# A nanobody against the molybdopterin synthase sulfur carrier subunit

The starting design was a 126-residue nanobody that met its target, the molybdopterin synthase sulfur carrier subunit from Pseudomonadota, with all three CDR loops. All structures and binding outcomes here were computed, not measured.

Target sequence: MHLKIFFFAELRERMNREFIESEFQGVKNVRELQEKLEEKFEVLRGCFAESKLIKIAINHEYRSLDAELRDGDEVAFFPPVTGG

Starting nanobody: QVQLVESGGGLVQAGDSLRLSCAASGRTFIGYIMGWFRQALGKEREFVAVIIWPVGETYYTDSVKGRFTISRDNAKNTVYLQMNSLKPEDTAVYYCARGEIQANVDVRRLDGYDYWGQGTQVTVSS

Predicted structure:
């Protein structure tokens, strides 16, 4: 499955780029994607820990770790942001 | 290296509408927060509205809620502020700004924004 994955804040700094486009096999949901990303990119290890409170968006909508992934999805990992 | 250019300001009557535009160079809006701020004569610059990539979540200062709408067009690298039911109190120079998406940052604060436009004057007469 082909995914476009956007990184923000600390994730963006560690990856030294805004996004990647890559093929992933055997990835059913966001939790599994995060595991594969940590395997593939050493700089991301520990960045998805629960204490980091990373938010997830798929195709511009908030999603959970259990959300299913489809071919062509745009996935974003970003920190909590507040408006006051 | 990022340039933000506001347009659409002018002199209008109370109750009128205006639409401000903020054009940016490159892929400025993907992965960033985009805000509108305003500064009335003799006052400090204050937050008006923000739109947050990737979800498009928006926040407004209380005095403009229900009257102003922030939106974006990613294909044109442009952010808009639709201002309806304008009041004399809305008279100000309006600034477009861009900031990083950061943990534990209040998007209403000026120090969250790294790039600013030149400003466009909005004057609302009674």
């Amino acid at each position: 499955m082909h995914l476009k994955i956007f990184f923000f804040a600390e994730l963006r700094e560690r990856m030294n780029r805004e996004f990647i486009e890559s093929e992933f096999q055997g990835v059913k949901n966001v939790r599994e994607l995060q595991e594969k990303l940590e395997e593939k990119f050493e700089v991301l290890r520990g960045c998805f820990a629960e204490s980091k409170l990373i938010k997830i968006a798929i195709n511009h909508e908030y999603r959970s770790l259990d959300a299913e992934l489809r071919d062509g999805d745009e996935v974003a990992f970003f920190p909590p942001v507040t408006g006051g | 290296q990022v340039q933000l250019v506001e347009s659409g300001g002018g002199l209008v009557q109370a109750g009128d509408s205006l639409r401000l535009s903020c054009a940016a160079s490159g892929r400025t809006f993907i992965g960033y927060i985009m805000g509108w701020f305003r500064q009335a004569l003799g006052k400090e610059r204050e937050f008006v509205a923000v739109i947050i990539w990737p979800v498009g979540e928006t926040y407004y200062t209380d005095s403009v809620k229900g009257r102003f709408t922030i939106s974006r067009d990613n294909a044109k690298n442009t952010v808009y502020l639709q201002m309806n039911s304008l009041k004399p109190e809305d008279t100000a120079v309006y600034y477009c700004a861009r900031g990083e998406i950061q943990a534990n940052v209040d998007v209403r604060r000026l120090d969250g924004y790294d790039y600013w436009g030149q400003g466009t004057q909005v004057t609302v007469s009674s």

Numbering runs sequentially along each chain. The binder's CDR1 and CDR2 covered a largely aromatic target face including F6, F8, Y62 and F78. CDR3 followed the target's tail from P79 to G84, and binder E100 formed a salt bridge with target R12. Each variant mutated the best nanobody so far, called the template.

## 1. R27G

R27 in CDR1 had no lasting contact with the target. With glycine there, predicted association was on par with the template, which was kept. G27 made no steady contact either, suggesting that this side chain mattered little.

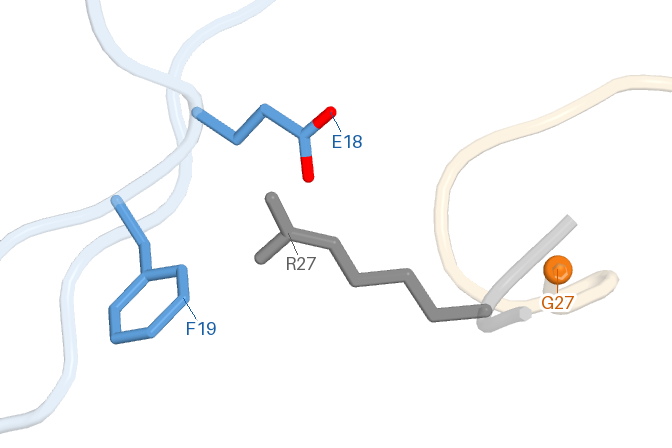
R27G near target E18 and F19, with the old side chain gray, the new one orange and target residues blue. Here and below, any dashes link polar atoms that lie close in one sampled model; the description keeps to bonds found in a majority of the models.

## 2. V55A, A103L, D106L

V55 rested against target Y62 and A103 against target P79, while D106 hydrogen-bonded to the backbone of target G84. The modelled interface was likely worse than the template's, and the mutations were dropped. The variant could not be placed reliably, so lost packing, crowding and a missing hydrogen bond remained only possible causes.

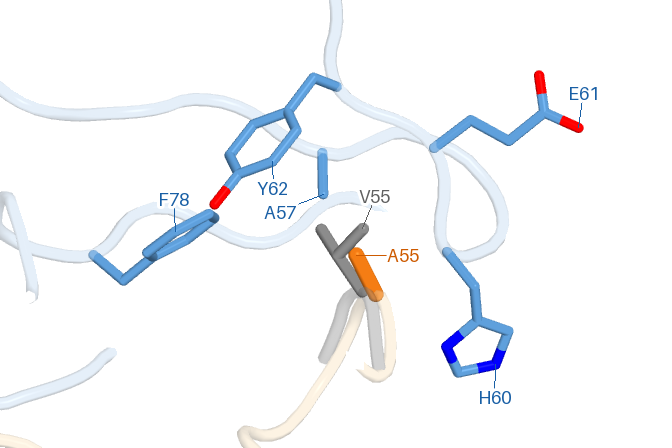
V55A, laid onto the template's pose, with target H60, Y62 and F78.

## 3. Y59F, N104Y

Y59 lay against target T82 and G83, and N104 grazed target P80. Predicted binding held steady, leaving the template unchanged. F59 kept the contact with target G83, while Y104 still only brushed the proline. The hydroxyl at position 59 appeared dispensable.

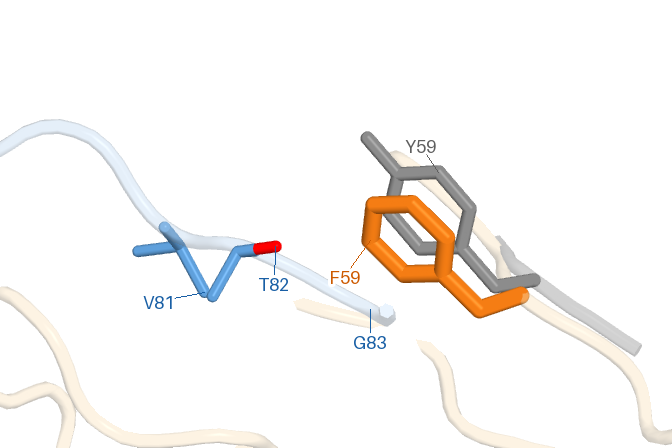
Y59F beside target V81, T82 and G83.

## 4. G31A, I101Y, R108D

G31 skimmed target F8 and R12, I101 packed against target F8 and P79, and R108 hydrogen-bonded to the backbone of target G83. Predicted binding was weaker, so the template stood. No dependable pose emerged. The bulkier tyrosine or the charge reversal may have hurt, but neither was isolated.

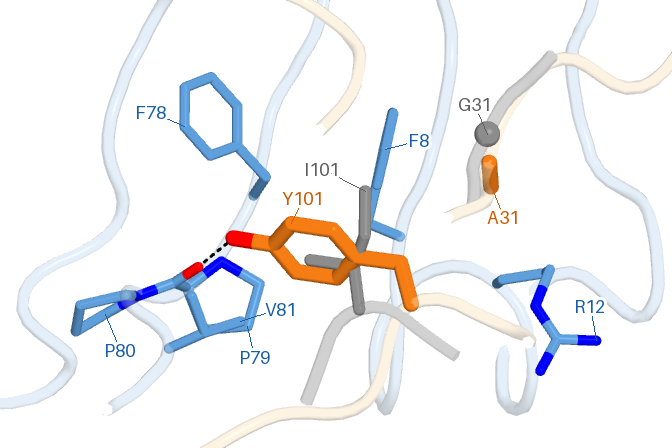
I101Y and G31A with target F8, R12, F78 and P79.

## 5. I52L, I101G

I52 contacted target V81, and I101 contacted target F8 and P79. Set against the template, this variant was predicted to be far inferior and was discarded. Its placement was uncertain. Glycine plausibly removed hydrophobic packing and loosened CDR3, although I52L may have contributed.

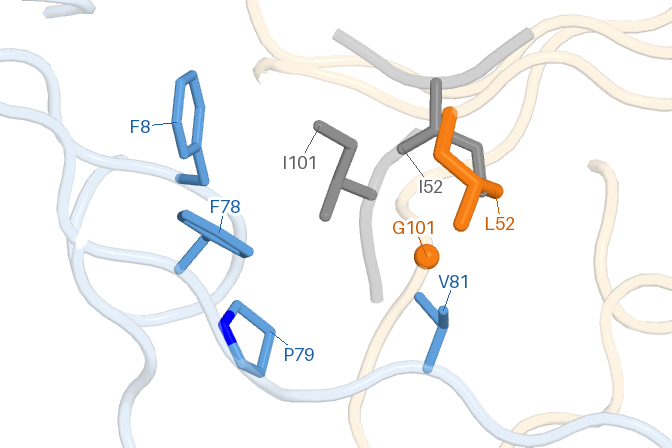
I101G and I52L with target F8, F78, P79 and V81.

## 6. P54Y, I101L

P54 in CDR2 sat on target A57, A76 and F78, with a backbone hydrogen bond to target H60. I101 lay against target F8 and P79. With both mutations, the nanobody was expected to bind better and became the template.

Y54 kept the backbone bond, packed against target F8, A57, H60, E74 and A76, and added a hydrogen bond to that glutamate. L101 moved onto target F78, and binder W53 lost its packing. Tyrosine may have suited a nonpolar patch with a polar rim, but the two mutations could not be separated.

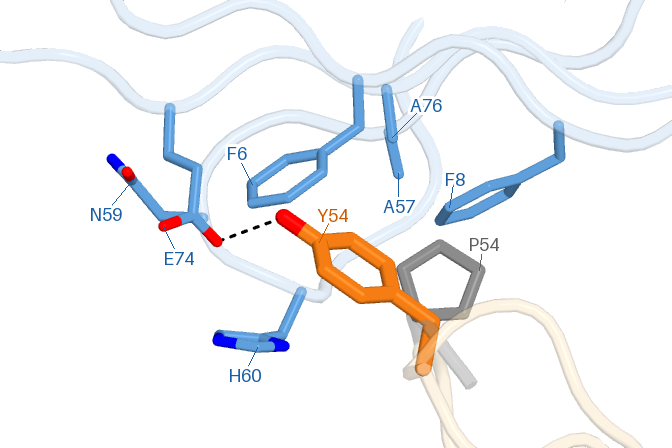
P54Y among target F8, A57, H60, E74 and A76.

## 7. G31N, V105T

G31 lightly touched target F8, and V105 made a backbone hydrogen bond to target T82. Predicted association was disfavored relative to the template, which was retained. N31 packed against target F8 and T105 added a main-chain bond with target T82, but binder A103 left target P79. The cost of burying polar groups may have outweighed the added contacts.

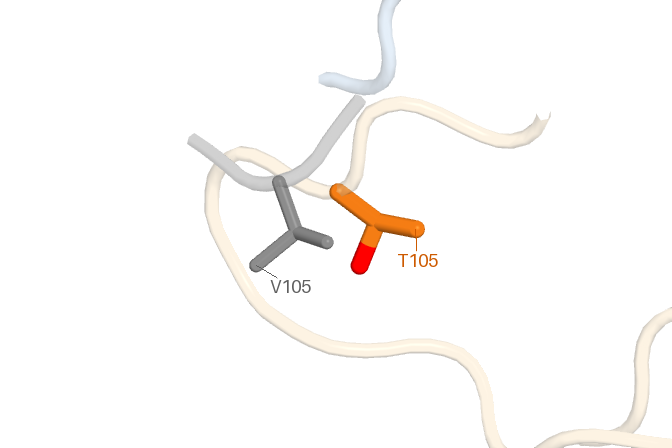
V105T, with no target residue close enough to be drawn.

## 8. R108K

R108 lay along target G83 and G84. The modelled interface was likely equal to the template's, and arginine stayed. K108 packed against target G83 and hydrogen-bonded to its backbone, suggesting that either long, basic side chain could serve.

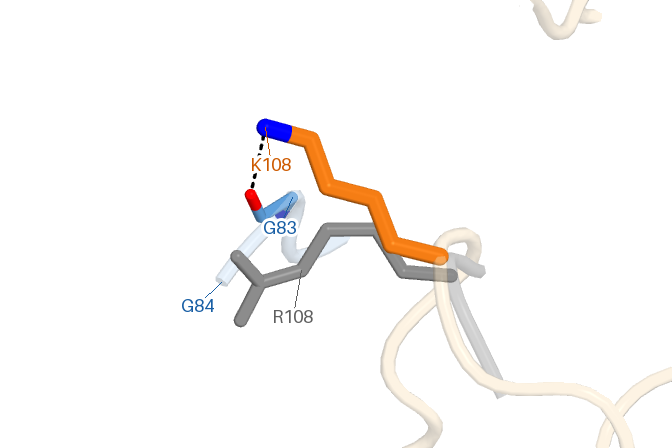
R108K beside target G83 and G84.

## 9. G31L

G31 still only grazed target F8. Predicted binding improved, and leucine was carried forward. L31 packed against target F6 and F8, while binder Y54 also reached target F6. Leucine probably filled space beside these rings with a nonpolar surface that glycine lacked and that the earlier alanine and asparagine were too small or too polar to provide.

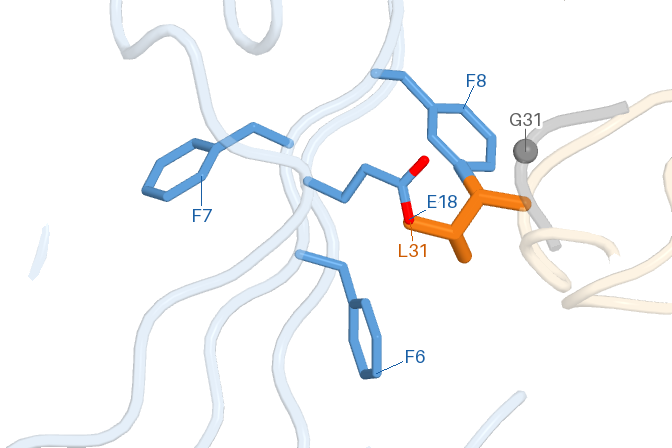
G31L with target F6, F7, F8 and E18.

## 10. I30T, V107I

I30 leaned on target F6. V107 packed against target V81 and G83 and paired backbones with target T82. Predicted binding was stronger, making this variant the template. T30 only brushed target F8, and I107 kept the same partners as valine. The contacts did not explain the gain.

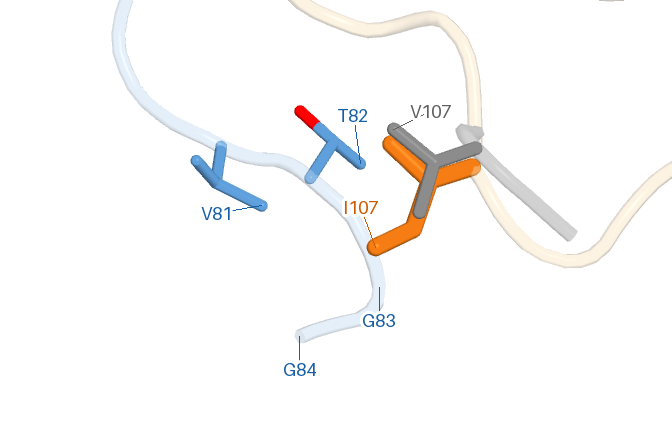
V107I along target V81 to G84.

## 11. Y32F, Q102Y, V105M

All three residues made only glancing contacts: Y32 with target F8 and R12, Q102 with target A9 and the tail, and V105 with target T82. Compared with the template, predicted binding was superior, and all three mutations were kept.

M105 packed against target V81 and formed backbone hydrogen bonds with target T82. Y102 remained peripheral and F32 had no steady partner, while binder F29 gained target R12 and E18. A closer fit of methionine along the tail was a plausible cause, though it was not tested alone.

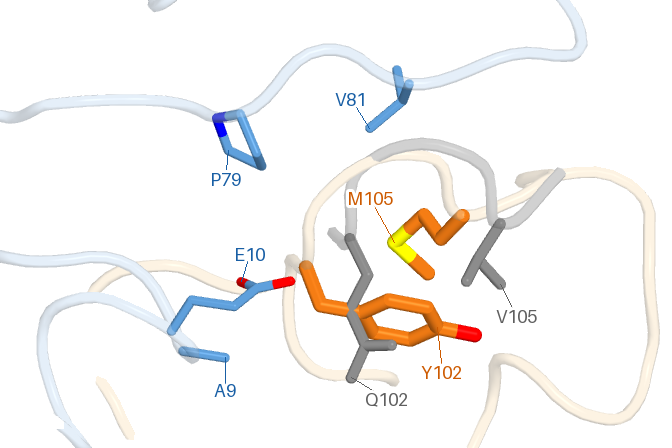
Q102Y and V105M with target A9, E10, P79 and V81.

## 12. T30I, V55I

T30 now packed against target F6 and hydrogen-bonded to target E18 through both backbone and side chain. V55 sat against target Y62 and F78. With two isoleucines, the nanobody was expected to bind far worse, and neither was kept.

I30 lost both bonds to target E18, while I55 left target F78 and lay against target H60, E61 and Y62. Removing the hydroxyl, overfilling position 55, or both could have been responsible.

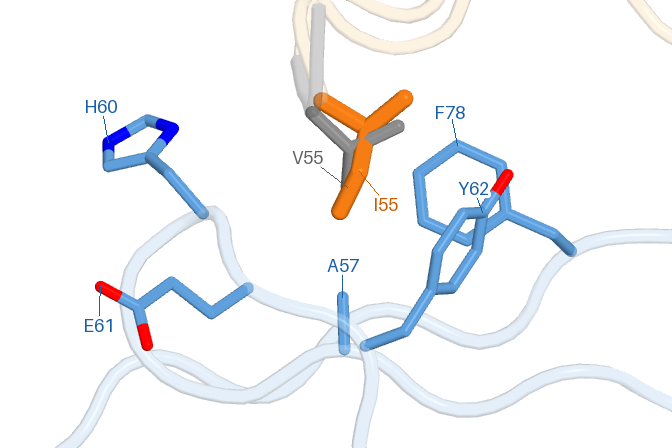
V55I among target H60, E61, Y62 and F78.

## 13. Y54M, R108K

Y54 covered target A57, H60, A76 and F78 and hydrogen-bonded to target H60 and E74. R108 touched target G83. Predicted association was strongly disfavored, so the template stood.

M54 packed against target F8, H60 and A76 but made neither hydrogen bond, while K108 bonded to the backbone of target G83. Because R108K alone had been neutral on an earlier template, losing the tyrosine's ring and hydroxyl was the likelier cause.

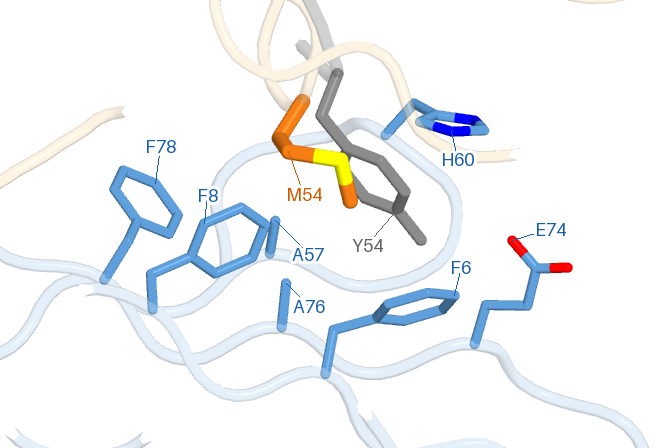
Y54M among target F8, H60, E74, A76 and F78.

## 14. N104W, R109S

N104 paired backbones with target P80, and R109 had no steady partner. The modelled interface was likely better, and this variant became the template. W104 kept the pairing and added packing against target L53 and P80, while S109 stayed out of contact. The indole may have helped by covering nonpolar surface, but neither mutation was isolated.

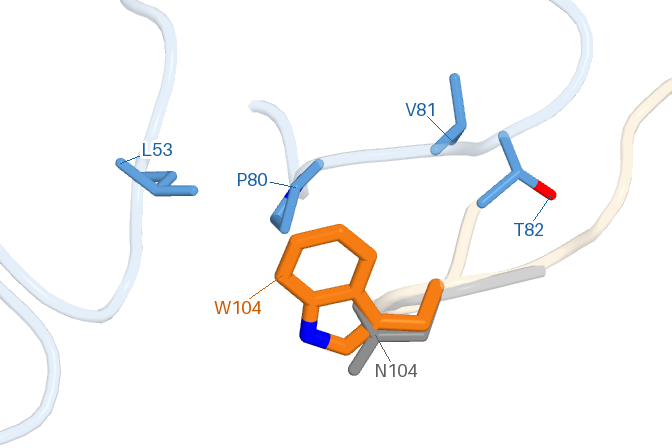
N104W with target L53, P80, V81 and T82.

## 15. W104N, G112L

W104 rested on target L53 and P80, whereas G112 made no lasting contact. Predicted binding was on par with the template, which was kept. Neither new residue engaged the target steadily, but binder E57 gained a salt bridge with target K55. Either changes elsewhere compensated, or tryptophan mattered less than its contacts suggested.

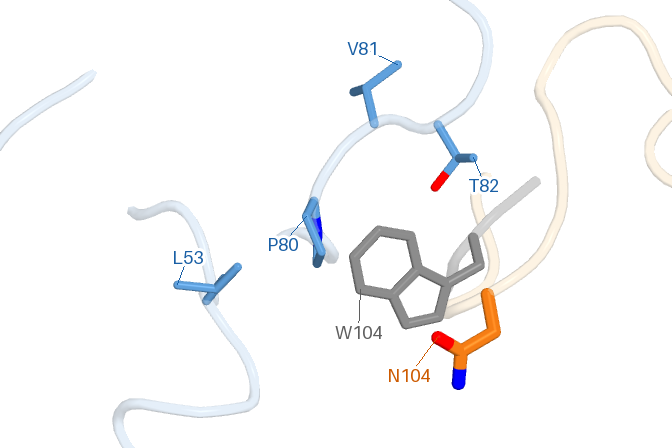
W104N with target L53, P80, V81 and T82.

## 16. R27H, Y59A

R27 grazed target E18, and Y59 lay against target G84. Predicted binding was indistinguishable from the template's, and neither mutation was adopted. H27 had no steady contact and A59 only skimmed target G83 and G84, consistent with the earlier tolerance at both positions.

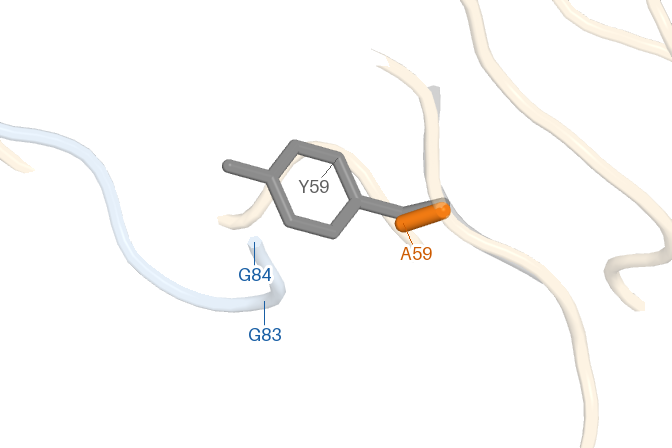
Y59A beside target G83 and G84.

## The final design and what this target favors

The best design was variant 14, carrying I30T, G31L, Y32F, P54Y, I101L, Q102Y, N104W, V105M, V107I and R109S. It was predicted to bind far better than the start, with a confidently modelled interface.

Final nanobody: QVQLVESGGGLVQAGDSLRLSCAASGRTFTLFIMGWFRQALGKEREFVAVIIWYVGETYYTDSVKGRFTISRDNAKNTVYLQMNSLKPEDTAVYYCARGELYAWMDIRSLDGYDYWGQGTQVTVSS

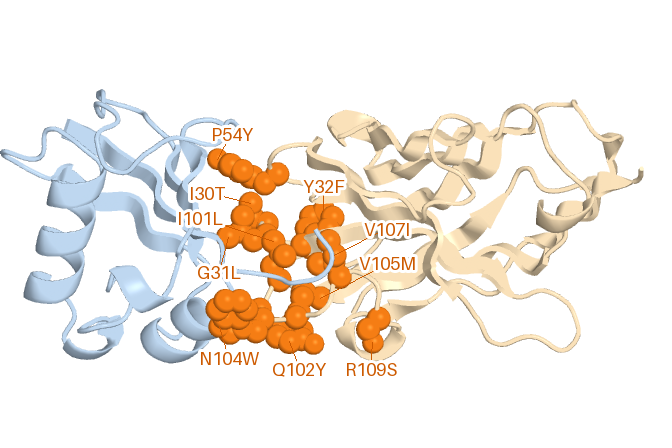
The final complex, with the target pale blue, the binder pale orange and side chains that differ from the start as orange spheres.

On the aromatic face, the predictions favored leucine at binder position 31 against target F6 and F8, the only gain traced to a single mutation. They also favored designs with tyrosine at 54 reaching target E74, threonine at 30, and a compact valine at 55 beside target Y62.

In CDR3, the favored designs placed hydrophobic side chains at 101, 105 and 107 against target F78, P79 and V81. They preserved backbone pairing with target T82 and the salt bridge from binder E100 to target R12. Position 108 accepted either arginine or lysine, while 27, 59 and 104 tolerated varied replacements.

The predictions argued most clearly against methionine at 54. Glycine or tyrosine at 101, asparagine at 31, resizing 55 and aspartate at 108 also warrant caution, although each fared poorly alongside other mutations and was never tried alone.